# Side-chain variation at the interface of a nanobody and a glutaredoxin domain

The target is a glutaredoxin domain-containing protein: MKAVVYSKDACPFCVKAINLLNEKNADIEIIKIGVDISKEDMVARIQEQAGVEVQTVPQIFLDEVYIGGFTDLDAYFDKEGALSIDLSDMTL

The starting nanobody, numbered sequentially along its chain, is: EVQLVESGGGVVQPGRSLRLSCAASGFEIRAQYMFWVRQAPGKGLEWIGNIGLGSLTDYNPSLKSLVTISRDDSTNTLYLQMNSLRAEDTAIYYCARAVGARYEFQYWGKGTLVTVSS

Backbone model:
């Protein structure tokens, strides 16, 4: 499983995300804000790829699928990779 | 803007096959969990299946032998192949997108009607 993590230094949730991904034996690519990419370019790239506007780190993709931040990653693995499908939110 | 447009519905005879399409715009379809759901007349919504991480598919066990979900990343299109159609498969079919594992569905199409009739 390949993970892409948008990160920065001094980021506790970024550390938590990377630790969780290592526990899951993921192949982690880290993209550092201010080193590898600007914040503005991260925002634009995620908007283009996933169709969402996000301003914070961490931001995580697994096998090219957008997951979100650390709490989203934690919830993803807590459900063993299955999305909980709540059809009550699909009001027609 | 994010849009999903279903197509390929119509009237088909029992025992035939049908492929539905969902054209996505405003995002890359490979970057999100994508879903097919349906609603038969007078019934609630029924989950058919989804495609997401690593192009892995997951299906409603009652439909698993009858349906296949795929996507074409180059045309940004999601597909639902349905085989051996029966009258109970008559429904409006929707594609939908969820954002992240904790987000609820925010985007779905207006649906495409499939009528299975002799």
């Amino acid at each position: 499983m390949k993970a892409v993590v948008y990160s920065k230094d001094a980021c506790p949730f970024c550390v938590k995300a990377i630790n969780l991904l290592n526990e899951k034996n993921a192949d982690i690519e880290i993209i550092k804000i201010g080193v590898d990419i600007s914040k503005e370019d991260m925002v634009a790239r995620i908007q283009e790829q996933a169709g969402v506007e996000v301003q914070t780190v961490p931001q995580i993709f697994l096998d090219e699928v957008y997951i979100g931040g650390f709490t989203d990653l934690d919830a993803y693995f807590d459900k063993e990779g299955a999305l909980s499908i709540d059809l009550s939110d699909m009001t027609l | 803007e994010v849009q999903l447009v279903e197509s390929g519905g119509g009237v088909v005879q029992p025992g035939r096959s049908l492929r539905l399409s969902c054209a996505a715009s405003g995002f890359e379809i490979r970057a999100q969990y994508m879903f097919w759901v349906r609603q038969a007349p007078g019934k609630g919504l029924e989950w058919i299946g989804n495609i997401g991480l690593g192009s892995l598919t997951d299906y409603n066990p009652s439909l698993k032998s009858l349906v296949t979900i795929s996507r074409d990343d180059s045309t940004n299109t999601l597909y639902l192949q349905m085989n051996s159609l029966r009258a109970e498969d008559t429904a409006i079919y929707y594609c939908a997108r969820a954002v992240g594992a904790r987000y609820e569905f925010q985007y779905w199409g207006k649906g495409t009607l499939v009528t299975v009739s002799s």

All structures and binding effects described here come from computation rather than measurement.

## CDR1 and the neighbouring loops

The first variant carries E28→S + R30→Y in CDR1. Binder E28 rests against target Q49 and shares a backbone hydrogen bond with it, while R30 only grazes target E64 and V65. The variant is predicted to greatly underperform the starting design, which remains the incumbent. No reliable pose emerges, and the effects of the swaps cannot be separated.

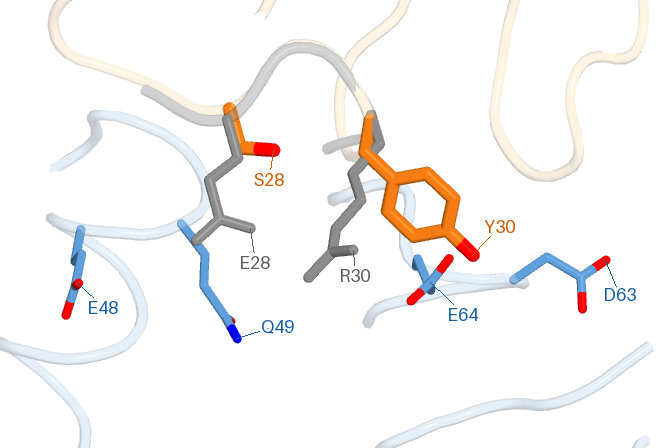
E28→S + R30→Y on the earlier pose near target Q49 and E64, with old side chains gray, new ones orange and target residues blue. Each close-up shows one of several predicted models, with close polar atoms joined by dashes; the text counts only contacts that most of the models share.

In F27→V + V99→M, the CDR1 phenylalanine being replaced lies against target A50, and the CDR3 valine against target V52. The pair is expected to render the binder far less potent than the incumbent and is dropped. The binding mode is uncertain; either the lost ring or the longer methionine could spoil the fit.

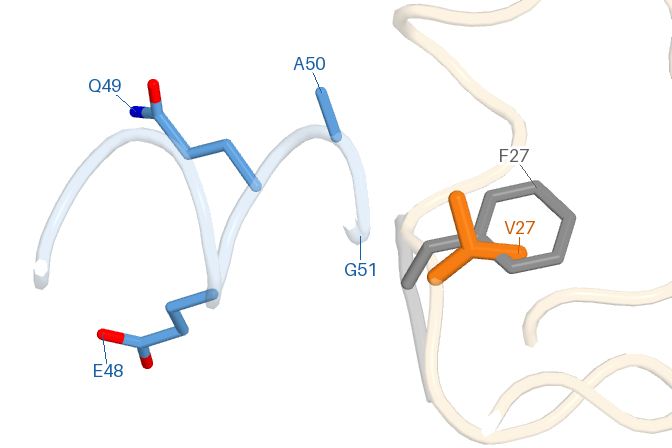
F27→V laid onto the earlier pose beside target A50 and G51.

F27→P + L53→W replaces the same ring and a CDR2 leucine nestled among target L62, D63, V65 and Y76. Modelled association is strongly disfavored relative to the incumbent, which stays. The complex is poorly defined, but proline may distort CDR1, or tryptophan may overfill the leucine's site.

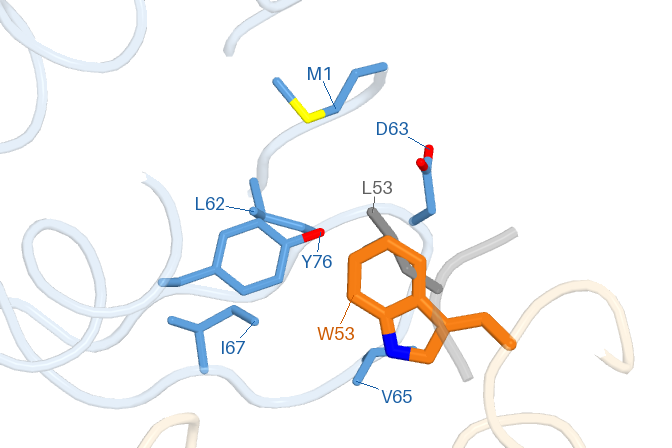
L53→W among target L62, D63, V65 and Y76.

A101→G removes the CDR3 methyl group from a residue that meets target Y76. The computed verdict is a large loss, so alanine is kept. Although no dependable pose is available, glycine plausibly both gives up a close nonpolar contact and loosens the loop.

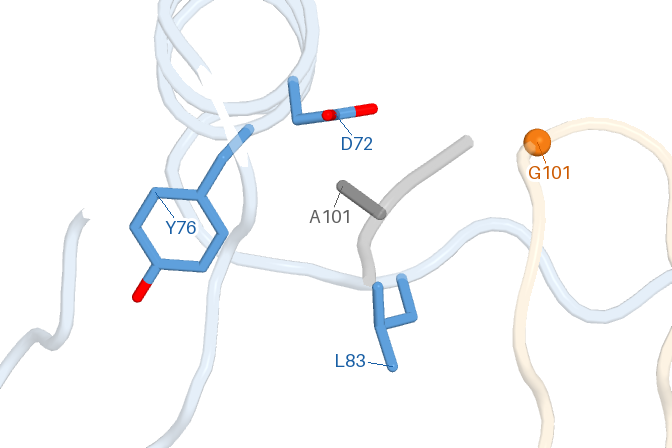
A101→G on the earlier pose, with target D72, Y76 and L83.

G26→A + Y103→L alters a CDR1 glycine that brushes target Q47 and G51 and a CDR3 tyrosine with no consistent partner. Predicted binding deteriorates sharply, and the incumbent stands. The variant cannot be placed with confidence, and the sparse original contacts do not explain the loss.

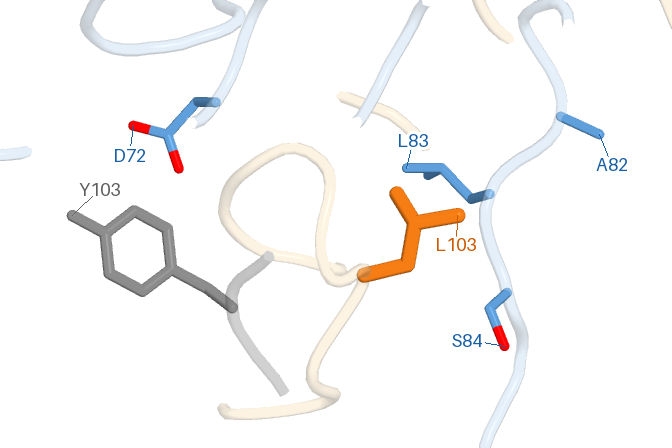
Y103→L on the earlier pose near target A82, L83 and S84.

## The CDR1 and CDR2 edge

E28→T changes only the binder residue whose backbone pairs with target Q49. Its computed binding is weaker than the incumbent's, and it is set aside. No clear pose results, though threonine's branching next to the main chain may hinder that pairing.

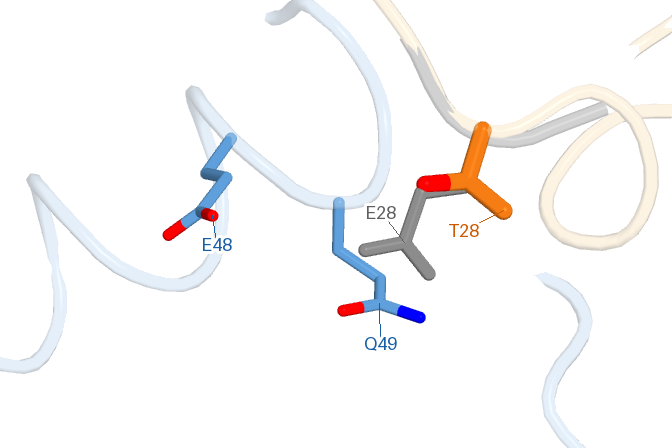
E28→T beside target E48 and Q49.

F27→H exchanges the binder's ring over target A50 for a smaller, more polar one. This variant is predicted to fall far short of the incumbent and is discarded. Its placement is unresolved, but the single swap suggests a need for a large hydrophobic group, consistent with the valine and proline variants.

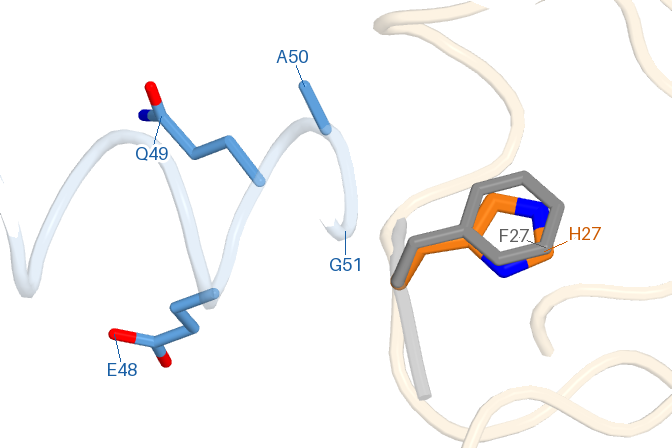
F27→H next to target Q49, A50 and G51.

G54→Y adds an aromatic side chain where CDR2 lightly touches target D63. The swap is expected to leave the binder much less potent, so glycine stays. Without a trustworthy pose, crowding and the loss of a backbone conformation suited to glycine both remain possible.

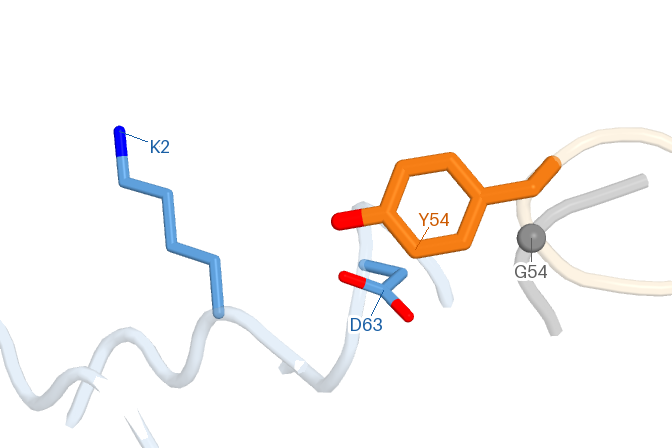
G54→Y on the earlier pose, with target K2 and D63.

R30→K + Q32→Y replaces the CDR1 arginine skirting target E64 and V65 and the glutamine that hydrogen-bonds to the backbone of target A50. Predicted association is heavily disfavored, leaving the incumbent in place. No settled geometry is obtained. Losing the glutamine's bond may matter, but that swap is not isolated.

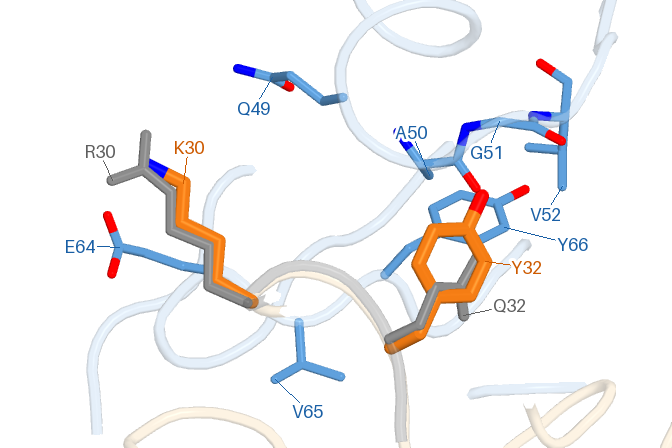
R30→K + Q32→Y on the earlier pose near target A50, E64 and Y66.

In A31→L + E104→K, binder A31 contacts target A50 and pairs its backbone with target Y66, whereas E104 in CDR3 has no stable contact. The modelled verdict is a large loss, and neither swap is retained. The pose is uncertain; leucine might force the paired backbones apart, or the charge reversal might unsettle CDR3.

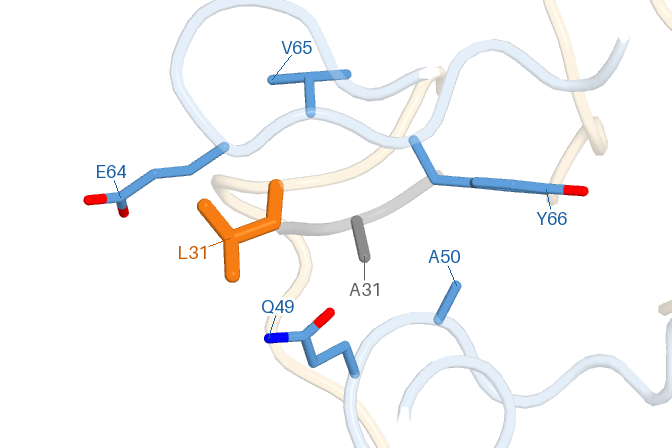
A31→L with target A50, V65 and Y66.

## The aromatic face and backbone of CDR1

F35→Y adds a hydroxyl to a binder ring lying against L83 and I85 in the target's C-terminal tail. Computed binding deteriorates greatly, so the incumbent holds. No reliable complex is found, but burying a hydroxyl among aliphatic side chains would probably be costly.

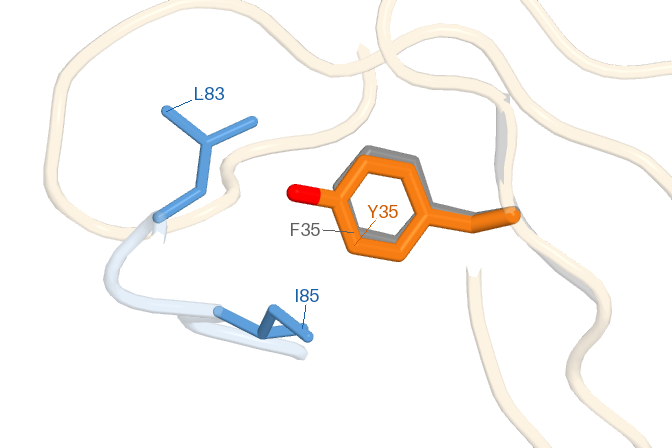
F35→Y on the earlier pose beside target L83 and I85.

F35→H substitutes histidine for the same ring at target L83 and I85. Predicted binding is far weaker than the incumbent's, and phenylalanine is kept. This pose is also undetermined, yet both replacements point to a site that tolerates polarity poorly.

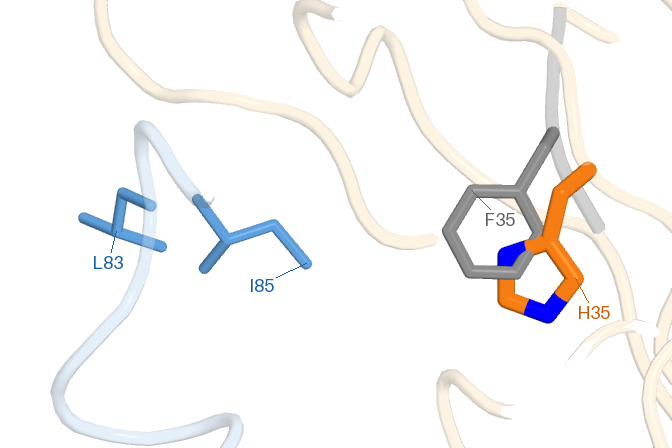
F35→H with target L83 and I85.

Y33→F + L56→R changes a CDR1 tyrosine touching target V65 and L83 and a CDR2 leucine without a regular partner. The variant is predicted to outperform the incumbent by a wide margin and replaces it. Binder F33 keeps both contacts and adds target I67 and Y76, while R56 merely skims target E80, G81 and A82. Shedding the hydroxyl may let the ring settle into this hydrophobic patch, although neither swap can be credited alone.

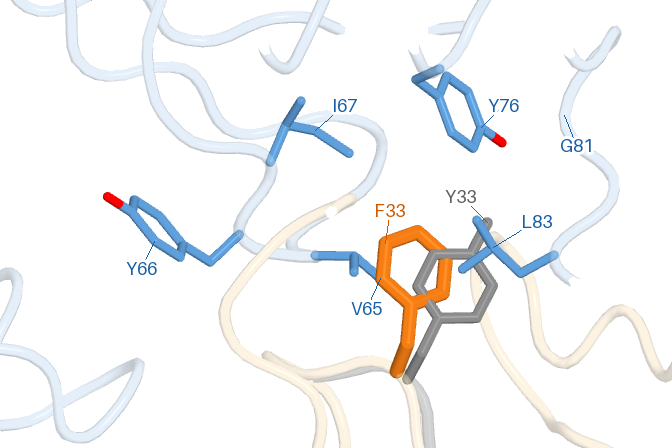
Y33→F among target V65, I67, Y76 and L83.

E28→N shortens and neutralizes the binder side chain beside target Q49. It is expected to leave potency about equal to the incumbent's and is not carried forward. Both the packing and the backbone hydrogen bond persist. Main-chain geometry may therefore matter more than charge here, although the serine and threonine swaps belong to an earlier background.

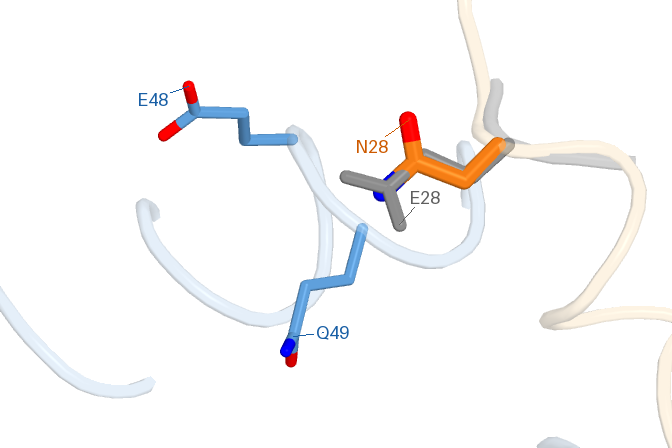
E28→N beside target E48 and Q49.

## CDR2, CDR3 and the target's tail

N50→S trims a CDR2 residue that leans on target L83. Modelled association is strongly favored, and this variant becomes the incumbent. Serine still touches target L83 and now hydrogen-bonds to its backbone. Binder V2 gains contact with target G51, binder D58 with target L83, and binder A101 forms a backbone hydrogen bond to target K79, while binder F35 loses target L83. The smaller polar group probably lets the tail seat more favorably.

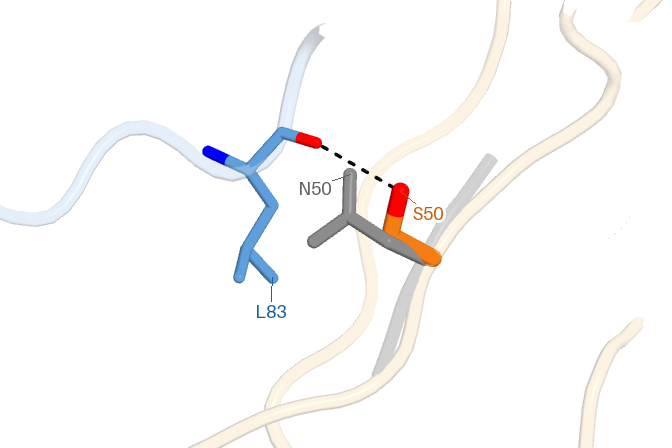
N50→S next to target L83.

R30→Y + L53→Y replaces the binder arginine that now forms a salt bridge with target E64 and the leucine against target L62, V65 and Y76. The predicted verdict is a large loss, and the incumbent stays. No firm pose emerges. The lost charge pair or the added bulk could be responsible, but neither position is ever varied alone.

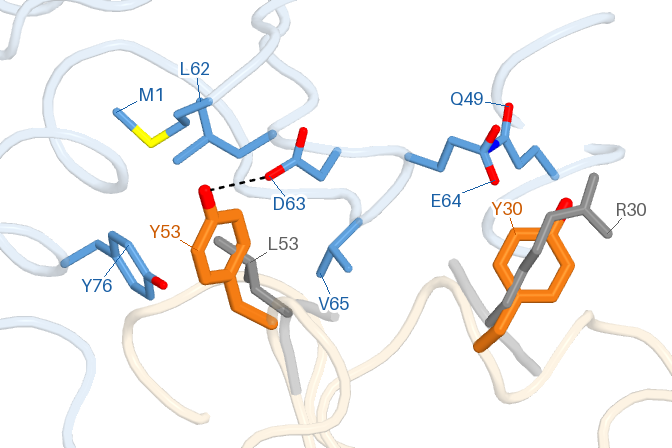
R30→Y + L53→Y near target L62, E64, V65 and Y76.

S50→F puts a ring in place of the binder serine bonded to the backbone of target L83. Computed binding deteriorates steeply, so serine is retained. Phenylalanine touches target L83 without the hydrogen bond, and binder A31, F33 and W47 lose contact with target Q49, L83 and S84, respectively. Its bulk likely displaces the tail, in keeping with serine's advantage over asparagine.

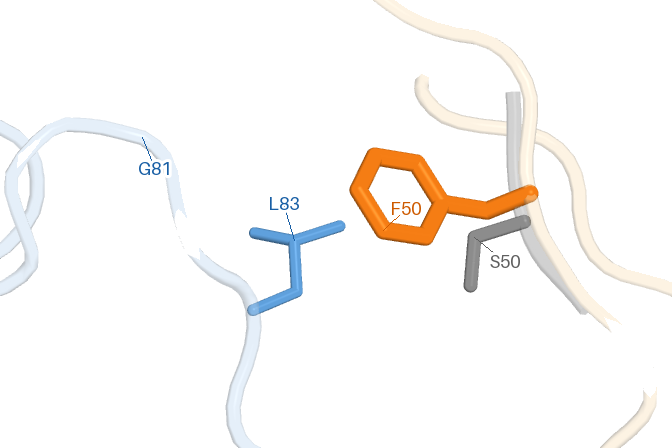
S50→F with target G81 and L83.

F105→Y adds a hydroxyl to the CDR3 ring that meets target I85, L87 and M90. Predicted binding is weaker than the incumbent's, and the swap is dropped. Tyrosine holds no lasting contact, and binder Y103 loses target K79 and its hydrogen bond to target A82. Binder D58 gains a bond to the backbone of target L83, and binder V99 and R102 reach target V52 and T71, respectively. These gains apparently cannot offset placing a polar group against the hydrophobic tail.

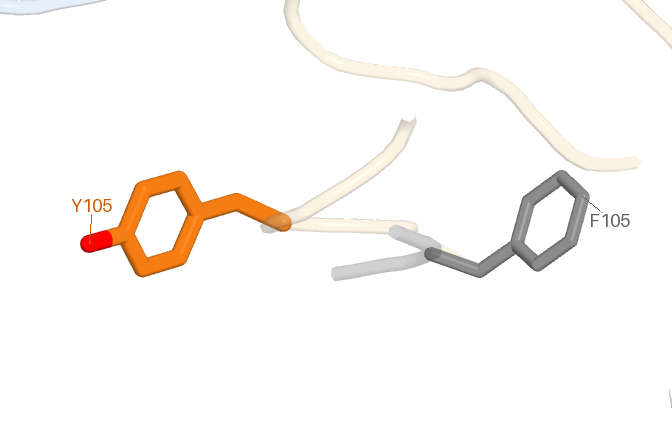
F105→Y, with the old binder laid onto the new pose and no target residue close enough to draw.

## The interface as a whole

The best design carries Y33→F + N50→S + L56→R and is predicted to bind far better than the start, through a confidently modelled interface: EVQLVESGGGVVQPGRSLRLSCAASGFEIRAQFMFWVRQAPGKGLEWIGSIGLGSRTDYNPSLKSLVTISRDDSTNTLYLQMNSLRAEDTAIYYCARAVGARYEFQYWGKGTLVTVSS

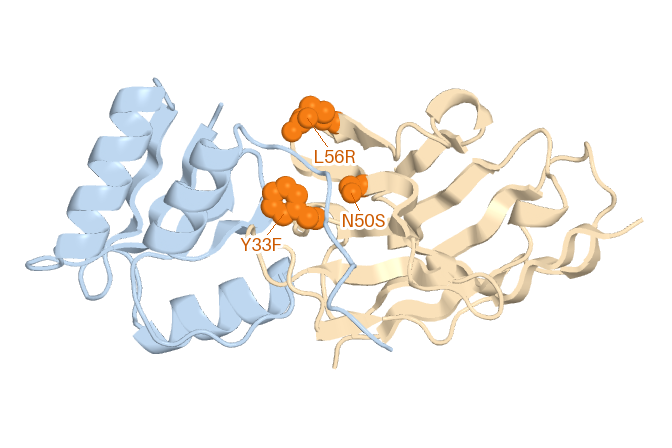
The final complex, with the target pale blue, the binder pale orange and the side chains from Y33→F + N50→S + L56→R as orange spheres.

The predictions favor a hydrophobic bed for the target's tail, from L83 to L92. Binder F35 and F105 supply it together with framework residues V37, L45, W47, Y94 and W108, which are not varied here. A small hydrogen-bonding serine at binder position 50 engages the tail's backbone. Nearby, binder F33, L53 and A101 cover the patch around target V65, I67 and Y76, though only the alanine is tested alone.

Around target Q49 to G51, the favored binder offers a nonpolar ring at 27 and hydrogen bonds to the target backbone from positions 28, 32 and 97, with glutamate or asparagine acceptable at 28. Binder R30 and R102 add modelled salt bridges to target E64 and D72. The predictions argue against more polar rings at binder positions 27, 35 and 105, bulky side chains at 50 and 54, and glycine at 101.